# Mutating a nanobody against a Photobacterium DUF2218 protein

The target, a DUF2218 domain-containing protein from Photobacterium: MAKVHISQLHHTFQRALTDMVAGEAIEARTFKKDRGIVVLKQDVDYFIFKQFGFDNKTLTFDSVGLLKQLKKAIAKEFPRSNMAWIVHFEGVTLIETLSADHSPQPSLF

The starting binder, a nanobody: QLQLVESGGGLVQAGGSMRLSCAASRNIARMVLGWHRQAPGKQRELVAKIFSTVTYYADSVKGRFTISRDNTKNTVYLQMNSLKVEDTAVYYCAAVALGEEDPYWGQGTQVTVSS

Predicted starting complex, target first:
């Protein structure tokens, strides 16, 4: 677990997307850990995105769409934050196994 | 808007096989596609999903069911083998576009497995 300044958070995600392999996930949380963003790589150019806090949603993206969504989600969930907690996960097949959500929506996930 | 139409359901004996099809009214290449089912008295559950070449299956159907897609025909399939009575349900095709939350659903097709 590491801390990253909010001004570098989008760049942190952007760099991680180029280095991730399938089954890796990255989670960013506020200091109180009550709001955050999770990104899981499923395959080449196939990501699951989860946002929790002020908004709560789970979406599927390619890398281009994901980077655009991350910019919006960071602004929404970290509006007054200086730092974010970063956690890396490996061997993740389902995003709902991460601590942010126990009840997946009745959609395709 | 997207329309999904399932076909291929019906009555089959336990141990048998059946193939479901779902025809889409427009291109599905950049969509997450799936099959869900709802048995009497139960909640709708995910059976299988596919995006690109990546698939997921419910534990209850792994090794017996195969999801596939033909993007040139805008069609997704569910091959069901070694069918059991507990597979009896209405099967629904579903699709969600990238970056969207709300899936499109088909009307469903009944699958009945008799012992």

The site spans target strand residues Asp43, Tyr46, Leu59 and Thr60, and loop residues Asp62, Leu108 and Phe109. The nanobody meets it with its framework and its binding loops, CDR1, CDR2 and CDR3. Numbering runs sequentially along each chain and follows no antibody scheme.

Every structure and binding outcome here comes from computation, with no experiment behind it. At each step, a script mutates the working design, the best binder so far.

## Step 1: Phe51Tyr and Ser52Arg

In CDR2, Phe51 rests against target Tyr46, while Ser52 has no steady partner. The mutations leave the binder's predicted hold tighter than at the start, and both are kept.

Tyr51 preserves the ring contact, and Arg52 grazes target Val44 and Asp45. A positive charge near an acidic residue plausibly helps, though either mutation could be responsible.

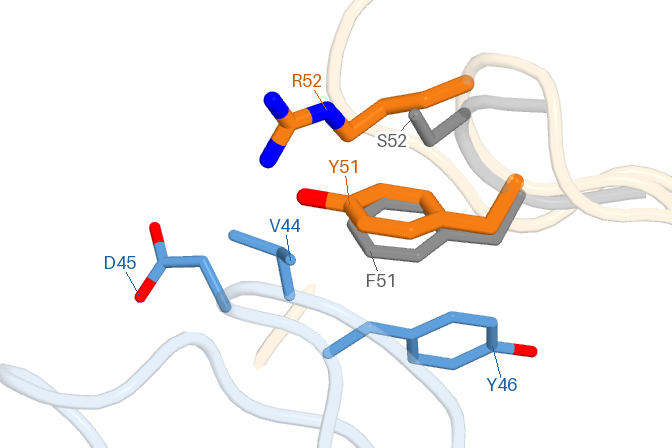
Phe51Tyr and Ser52Arg beside target Val44, Asp45 and Tyr46, with old side chains gray, new ones orange and target residues blue. Dashes in these pictures mark polar contacts in a single prediction; some don't hold up in repeat predictions, and the text doesn't count them.

## Step 2: Ala94Glu and Ala95Tyr

In CDR3, Ala94 sits against target Phe109, which Ala95 only brushes. The predicted effect is strongly unfavorable, so the working design stands.

Neither new residue finds a lasting contact. The binder shifts, and its Val32, His36 and Lys49 lose contacts with the target's last two residues, Leu108 and Phe109. The larger side chains probably disrupt the space for this tail.

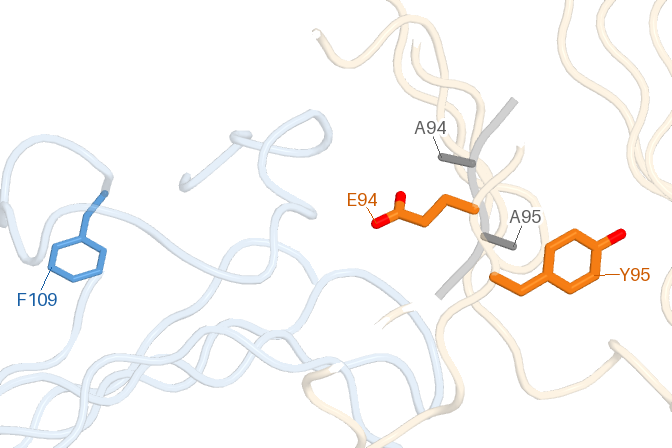
Ala94Glu and Ala95Tyr with target Phe109.

## Step 3: Ala94Ile and Gly99Ile

Ala94 touches target Phe109, and Gly99, further along CDR3, forms a backbone-to-backbone hydrogen bond with target Thr60. What the isoleucines do is sharply reduce predicted binding, and they are dropped.

No reliable binding geometry emerges. Branched side chains might crowd the target's tail or hinder the backbone pairing.

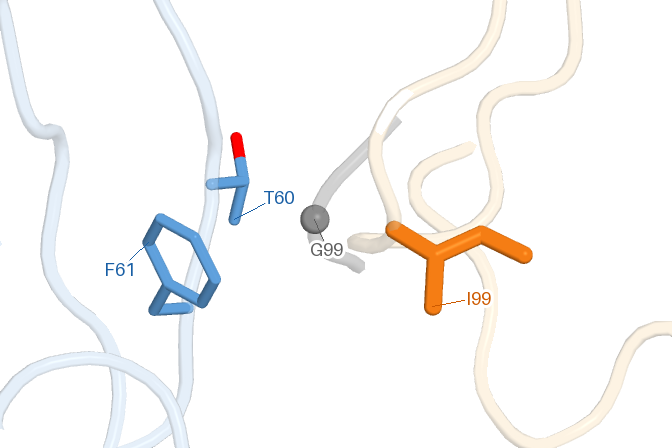
Gly99Ile, overlaid on the earlier design's pose, with target Thr60 and Phe61.

## Step 4: Ala94Met and Gly99Trp

The same small residues, partners of target Phe109 and Thr60, become methionine and tryptophan. The prediction: a far worse binder, which is discarded.

The nanobody cannot be placed with confidence. Even flexible methionine may be too large, or tryptophan alone may do the damage.

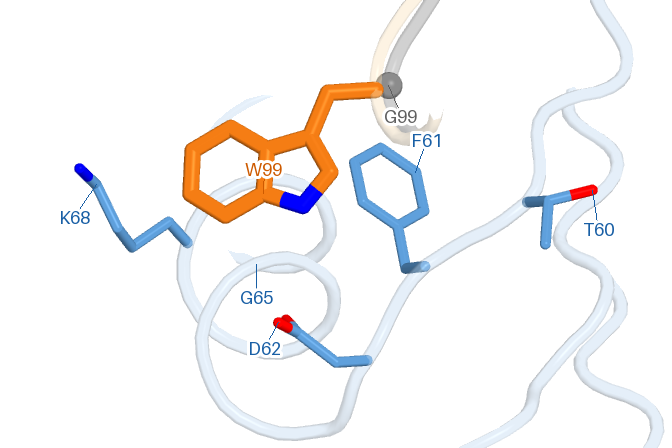
Gly99Trp with target Thr60, Phe61, Asp62, Gly65 and Lys68.

## Step 5: Val54Tyr and Tyr56Asp

In CDR2, Val54 lies against target Asp43 and Tyr46, and Tyr56 against target Thr93 and Leu94. The pair tightens the modelled hold and joins the working design.

Tyr54 keeps valine's partners, Asp56 has no steady contact, and binder His36 stops leaning on target Leu108. The broader ring at position 54 may outweigh those losses.

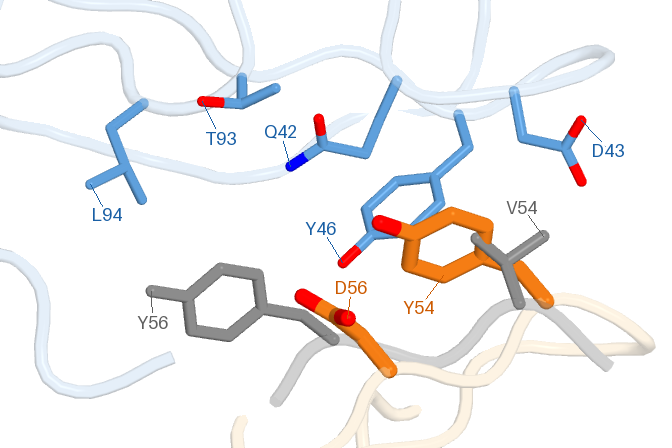
Val54Tyr and Tyr56Asp with target Gln42, Asp43, Tyr46, Thr93 and Leu94.

## Step 6: Tyr51Glu and Ala94Tyr

Binder Tyr51 and Ala94 each meet a target ring, Tyr46 and Phe109 respectively. The computed effect is highly unfavorable, and neither mutation stays.

There is no dependable pose to inspect. Glutamate trades a ring for negative charge near target aspartates, while tyrosine adds bulk at position 94, and either could hurt.

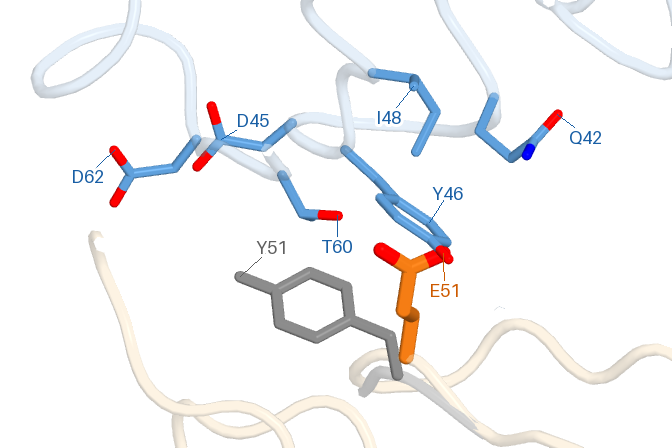
Tyr51Glu, overlaid on the earlier design's pose, with target residues including Asp45, Tyr46 and Asp62.

## Step 7: Ala94Trp and Gly99Phe

Aromatic residues replace Ala94, beside target Phe109, and Gly99, bonded to target Thr60. What this does is cut predicted binding severely, so the pair is rejected.

The binder's placement is again uncertain, suggesting that at least one of these positions needs to stay small.

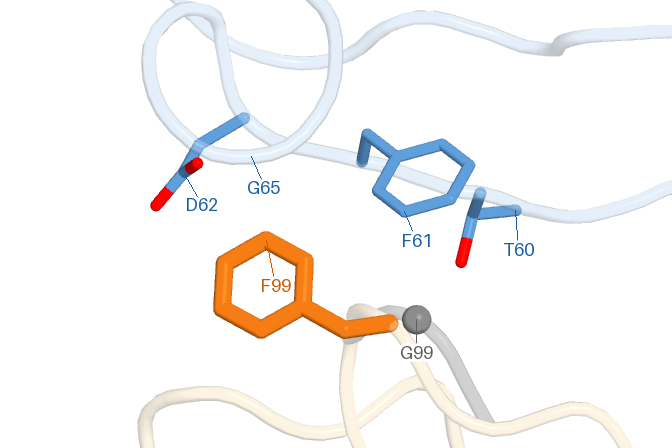
Gly99Phe with target Thr60, Phe61, Asp62 and Gly65.

## Step 8: Arg52Ser and Glu100Val

In the working design, Arg52 now forms a salt bridge with target Asp45, while Glu100 in CDR3 skims target Leu59. The modelled result: a worse binder, not carried forward.

Ser52 has no stable partner, and Val100 touches target Leu59 just as lightly as before. The lost charge pair is the likelier cause.

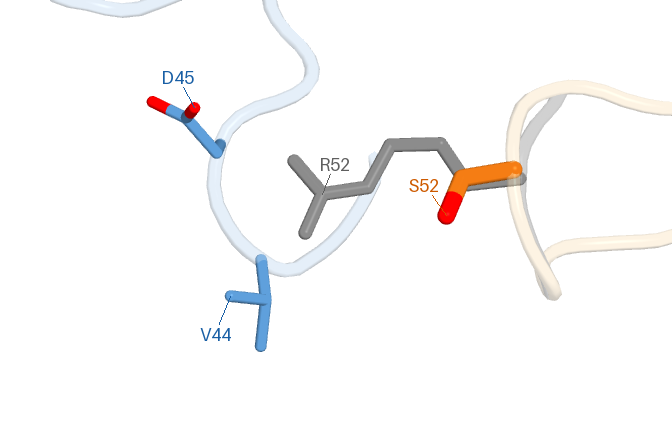
Arg52Ser with target Val44 and Asp45.

## Step 9: Val96Leu and Ala97Pro

In CDR3, Val96 contacts target Phe109, and Ala97 makes no consistent contact. These mutations leave the predicted grip tighter, and both enter the working design.

Leu96 still meets target Phe109, and Pro97 gains no partner. Nearby, binder Val32 swaps target Thr60 for Tyr46. Leucine may improve the fit around the target's rings, while proline may stiffen the loop.

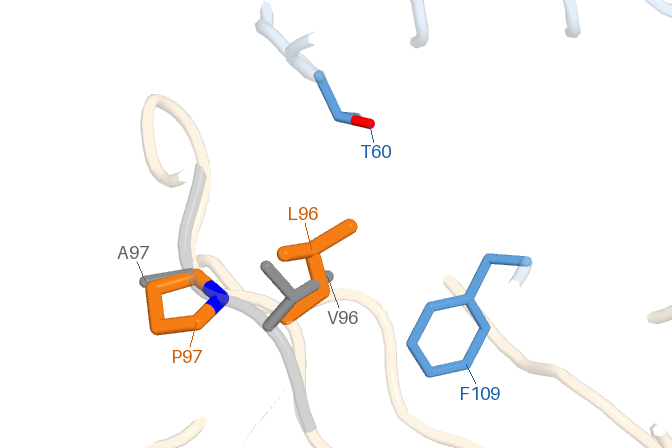
Val96Leu and Ala97Pro with target Thr60 and Phe109.

## Step 10: Val32Trp and Tyr51Trp

Val32 in CDR1 touches both target Tyr46 and Phe109, and binder Tyr51 shares the first of these. The expected effect on binding is very unfavorable, and the working design is unchanged.

No convincing pose is found. Two tryptophans probably overfill this region.

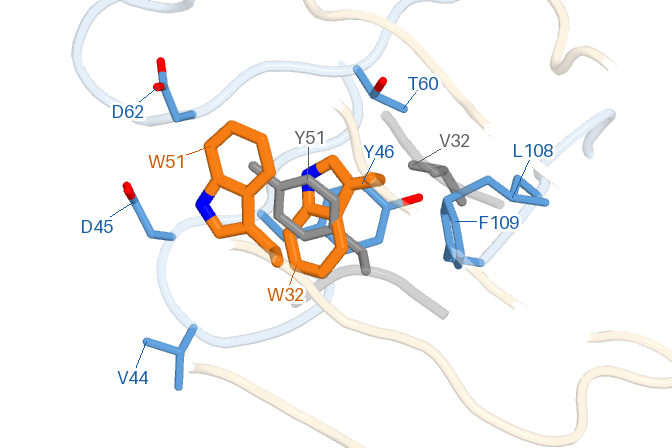
Val32Trp and Tyr51Trp with target residues including Tyr46, Thr60 and Phe109.

## Step 11: Leu96Val and Glu100Tyr

Leu96 presses on target Phe109, while Glu100 grazes target Thr58 and Leu59. What the pair does is reduce computed binding, so it is set aside.

Val96 retains target Phe109, and Tyr100 only brushes target Leu59. Binder Val32 switches back from target Tyr46 to Thr60 even with Pro97 present, which suggests that leucine supports the arrangement from step 9.

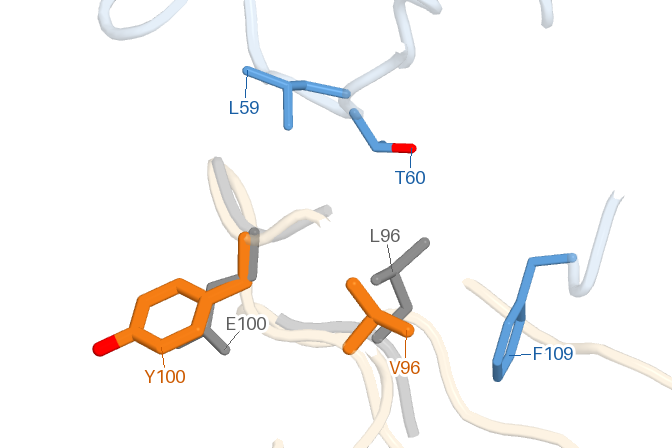
Leu96Val and Glu100Tyr with target Leu59, Thr60 and Phe109.

## Step 12: Lys49Ser and Leu96Ile

Lys49 in CDR2 and Leu96 both lie against target Phe109. The prediction: a weaker binder, so neither mutation is kept.

Ile96 holds that contact, but the short Ser49 hardly reaches it, and binder Val32 again trades target Tyr46 for Thr60. Isoleucine, like valine, branches next to the backbone and may fit less well than leucine. Losing lysine's long chain could also matter.

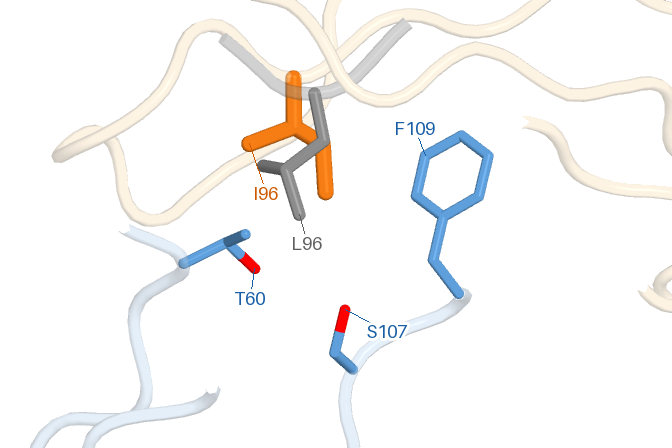
Leu96Ile with target Thr60, Ser107 and Phe109.

## Step 13: Tyr51Phe and Tyr54Val

Both binder tyrosines touch target Tyr46, and Tyr54 also spans target Gln42 and Asp43. Reverting them leaves the modelled hold much looser, so the tyrosines stay.

Phe51 keeps its ring contact, but Val54 misses target Gln42, and binder Val32 loses target Tyr46. Thinner coverage of this patch probably contributes.

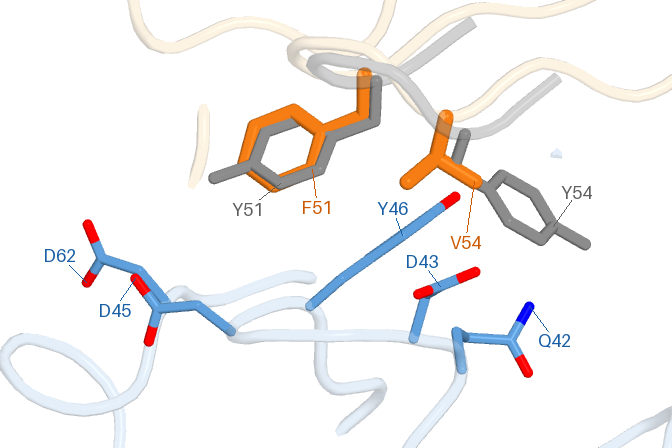
Tyr54Val and Tyr51Phe with target Gln42, Asp43, Asp45, Tyr46 and Asp62.

## Step 14: Tyr51Phe and Arg52Ser

Tyr51 rests on target Tyr46, and Arg52 pairs with target Asp45. Undoing step 1 is predicted to be unfavorable, and the reversal is dropped.

The ring contact survives while the salt bridge disappears. As in step 8, this points toward arginine, though tyrosine's hydroxyl may count too.

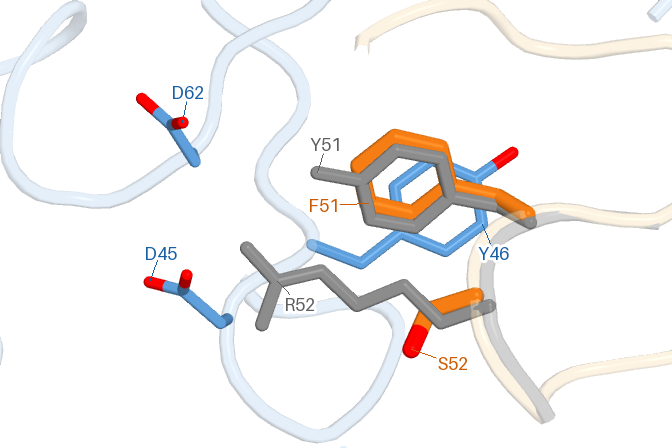
Tyr51Phe and Arg52Ser with target Asp45, Tyr46 and Asp62.

## Step 15: Arg52Ser and Glu101Asp

Arg52 bridges to target Asp45, and Glu101 in CDR3 runs lightly along target Asn56 through Leu59. What these mutations do is greatly weaken predicted binding, and both are discarded.

Ser52 loses the bridge, and the shorter Asp101 brushes only target Leu59. The drop exceeds those in steps 8 and 14, hinting that glutamate's reach matters more than its faint contacts suggest.

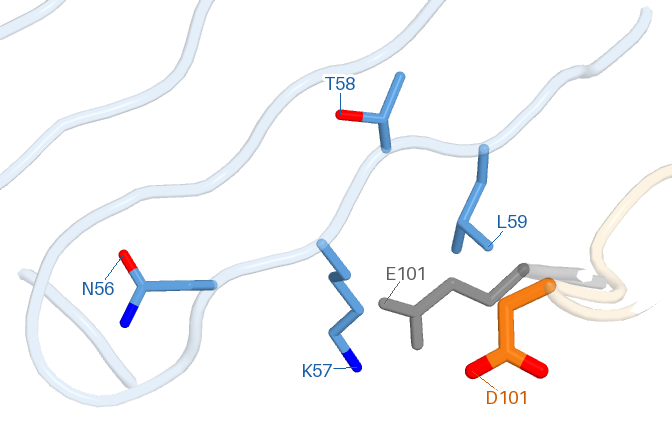
Glu101Asp with target Asn56, Lys57, Thr58 and Leu59.

## Step 16: Leu33Trp and Tyr51Phe

Leu33 in CDR1 just reaches target Phe109, while Tyr51 sits on target Tyr46. The computed verdict: a worse binder, which is not adopted.

Both new residues make much the same contacts as the old ones, so the contacts do not explain the decline.

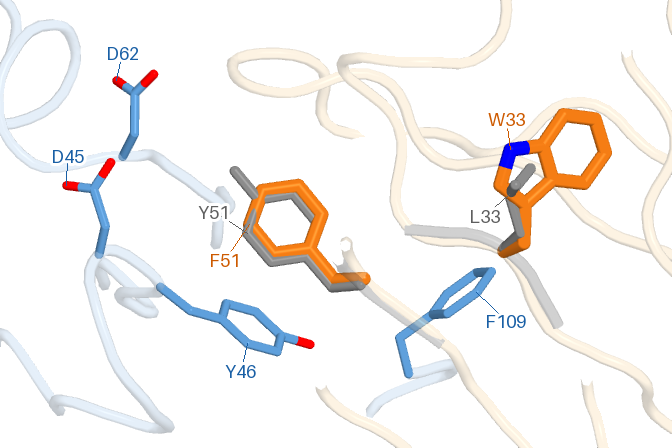
Tyr51Phe and Leu33Trp with target Asp45, Tyr46, Asp62 and Phe109.

## Step 17: Val32Met and Leu96Ile

Val32 contacts target Tyr46 and Phe109, sharing the latter with binder Leu96. The mutations leave the predicted hold far looser and are rejected.

No trustworthy pose remains. Since Ile96 allows one in step 12, crowding by the longer methionine is the stronger suspect.

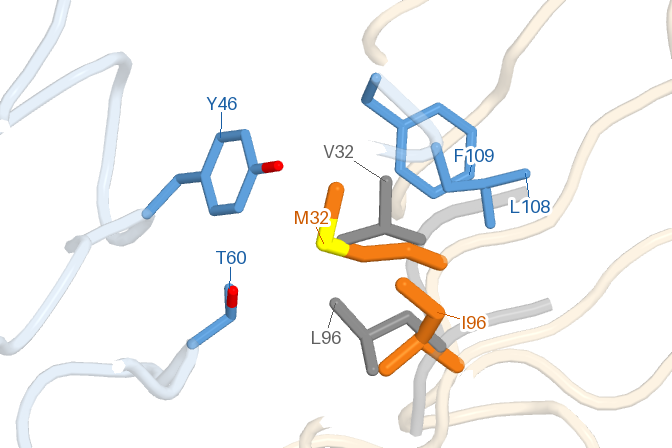
Val32Met and Leu96Ile with target Tyr46, Thr60, Leu108 and Phe109.

## Step 18: Arg52Gly and Leu98Gly

Arg52 pairs with target Asp45, and Leu98 in CDR3 covers target Thr60, Phe61 and Asp62. The modelled effect is heavily unfavorable, so the working design stands.

The binder has no well-defined placement. Removing both side chains probably costs two anchors and makes the loops floppier.

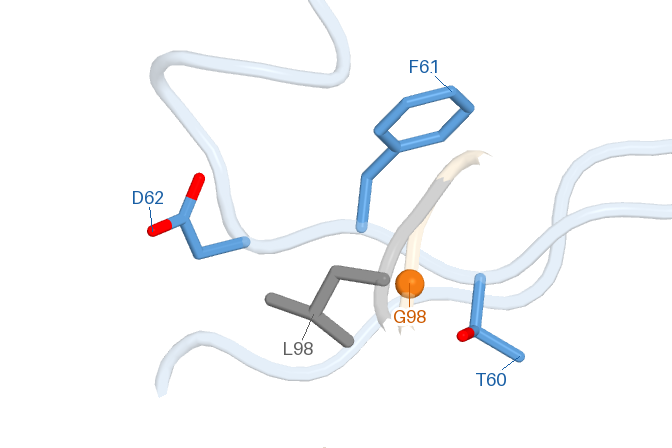
Leu98Gly with target Thr60, Phe61 and Asp62.

## The final design

The best design comes from step 9 and carries Phe51Tyr, Ser52Arg, Val54Tyr, Tyr56Asp, Val96Leu and Ala97Pro. It is predicted to bind far better than the start, with a confidently modelled interface.

Its sequence: QLQLVESGGGLVQAGGSMRLSCAASRNIARMVLGWHRQAPGKQRELVAKIYRTYTDYADSVKGRFTISRDNTKNTVYLQMNSLKVEDTAVYYCAALPLGEEDPYWGQGTQVTVSS

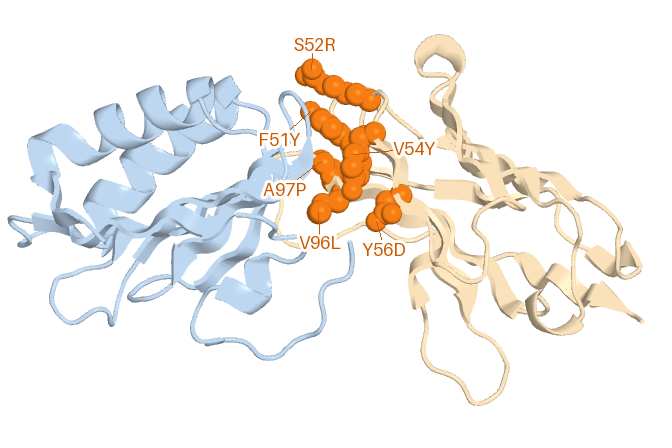
The final complex, with the target pale blue, the binder pale orange and side chains that differ from the start as orange spheres.

## What this target wants

Because the mutations come in pairs, preferences at single positions are inferences. Around target Phe109, the predictions favor a snug cradle of binder Val32, His36, Leu46, Lys49, Ala94, Leu96 and Pro103, with His36 also hydrogen-bonding to the backbone of target Leu108. That means compact side chains at 32 and 94, and leucine over valine or isoleucine at 96.

Around target Tyr46, they favor tyrosines at binder positions 51 and 54, with Arg52 supplying a positive charge for target Asp45. Along the strand carrying target Thr60, they favor binder Gly99 for backbone pairing, Leu98 for nonpolar cover and Glu101 for reach, while binder Arg30 forms a salt bridge with target Asp62.

The predictions argue against adding bulk at binder positions 32, 94 and 99, and against shortening the side chains at 49, 52, 54, 98 and 101.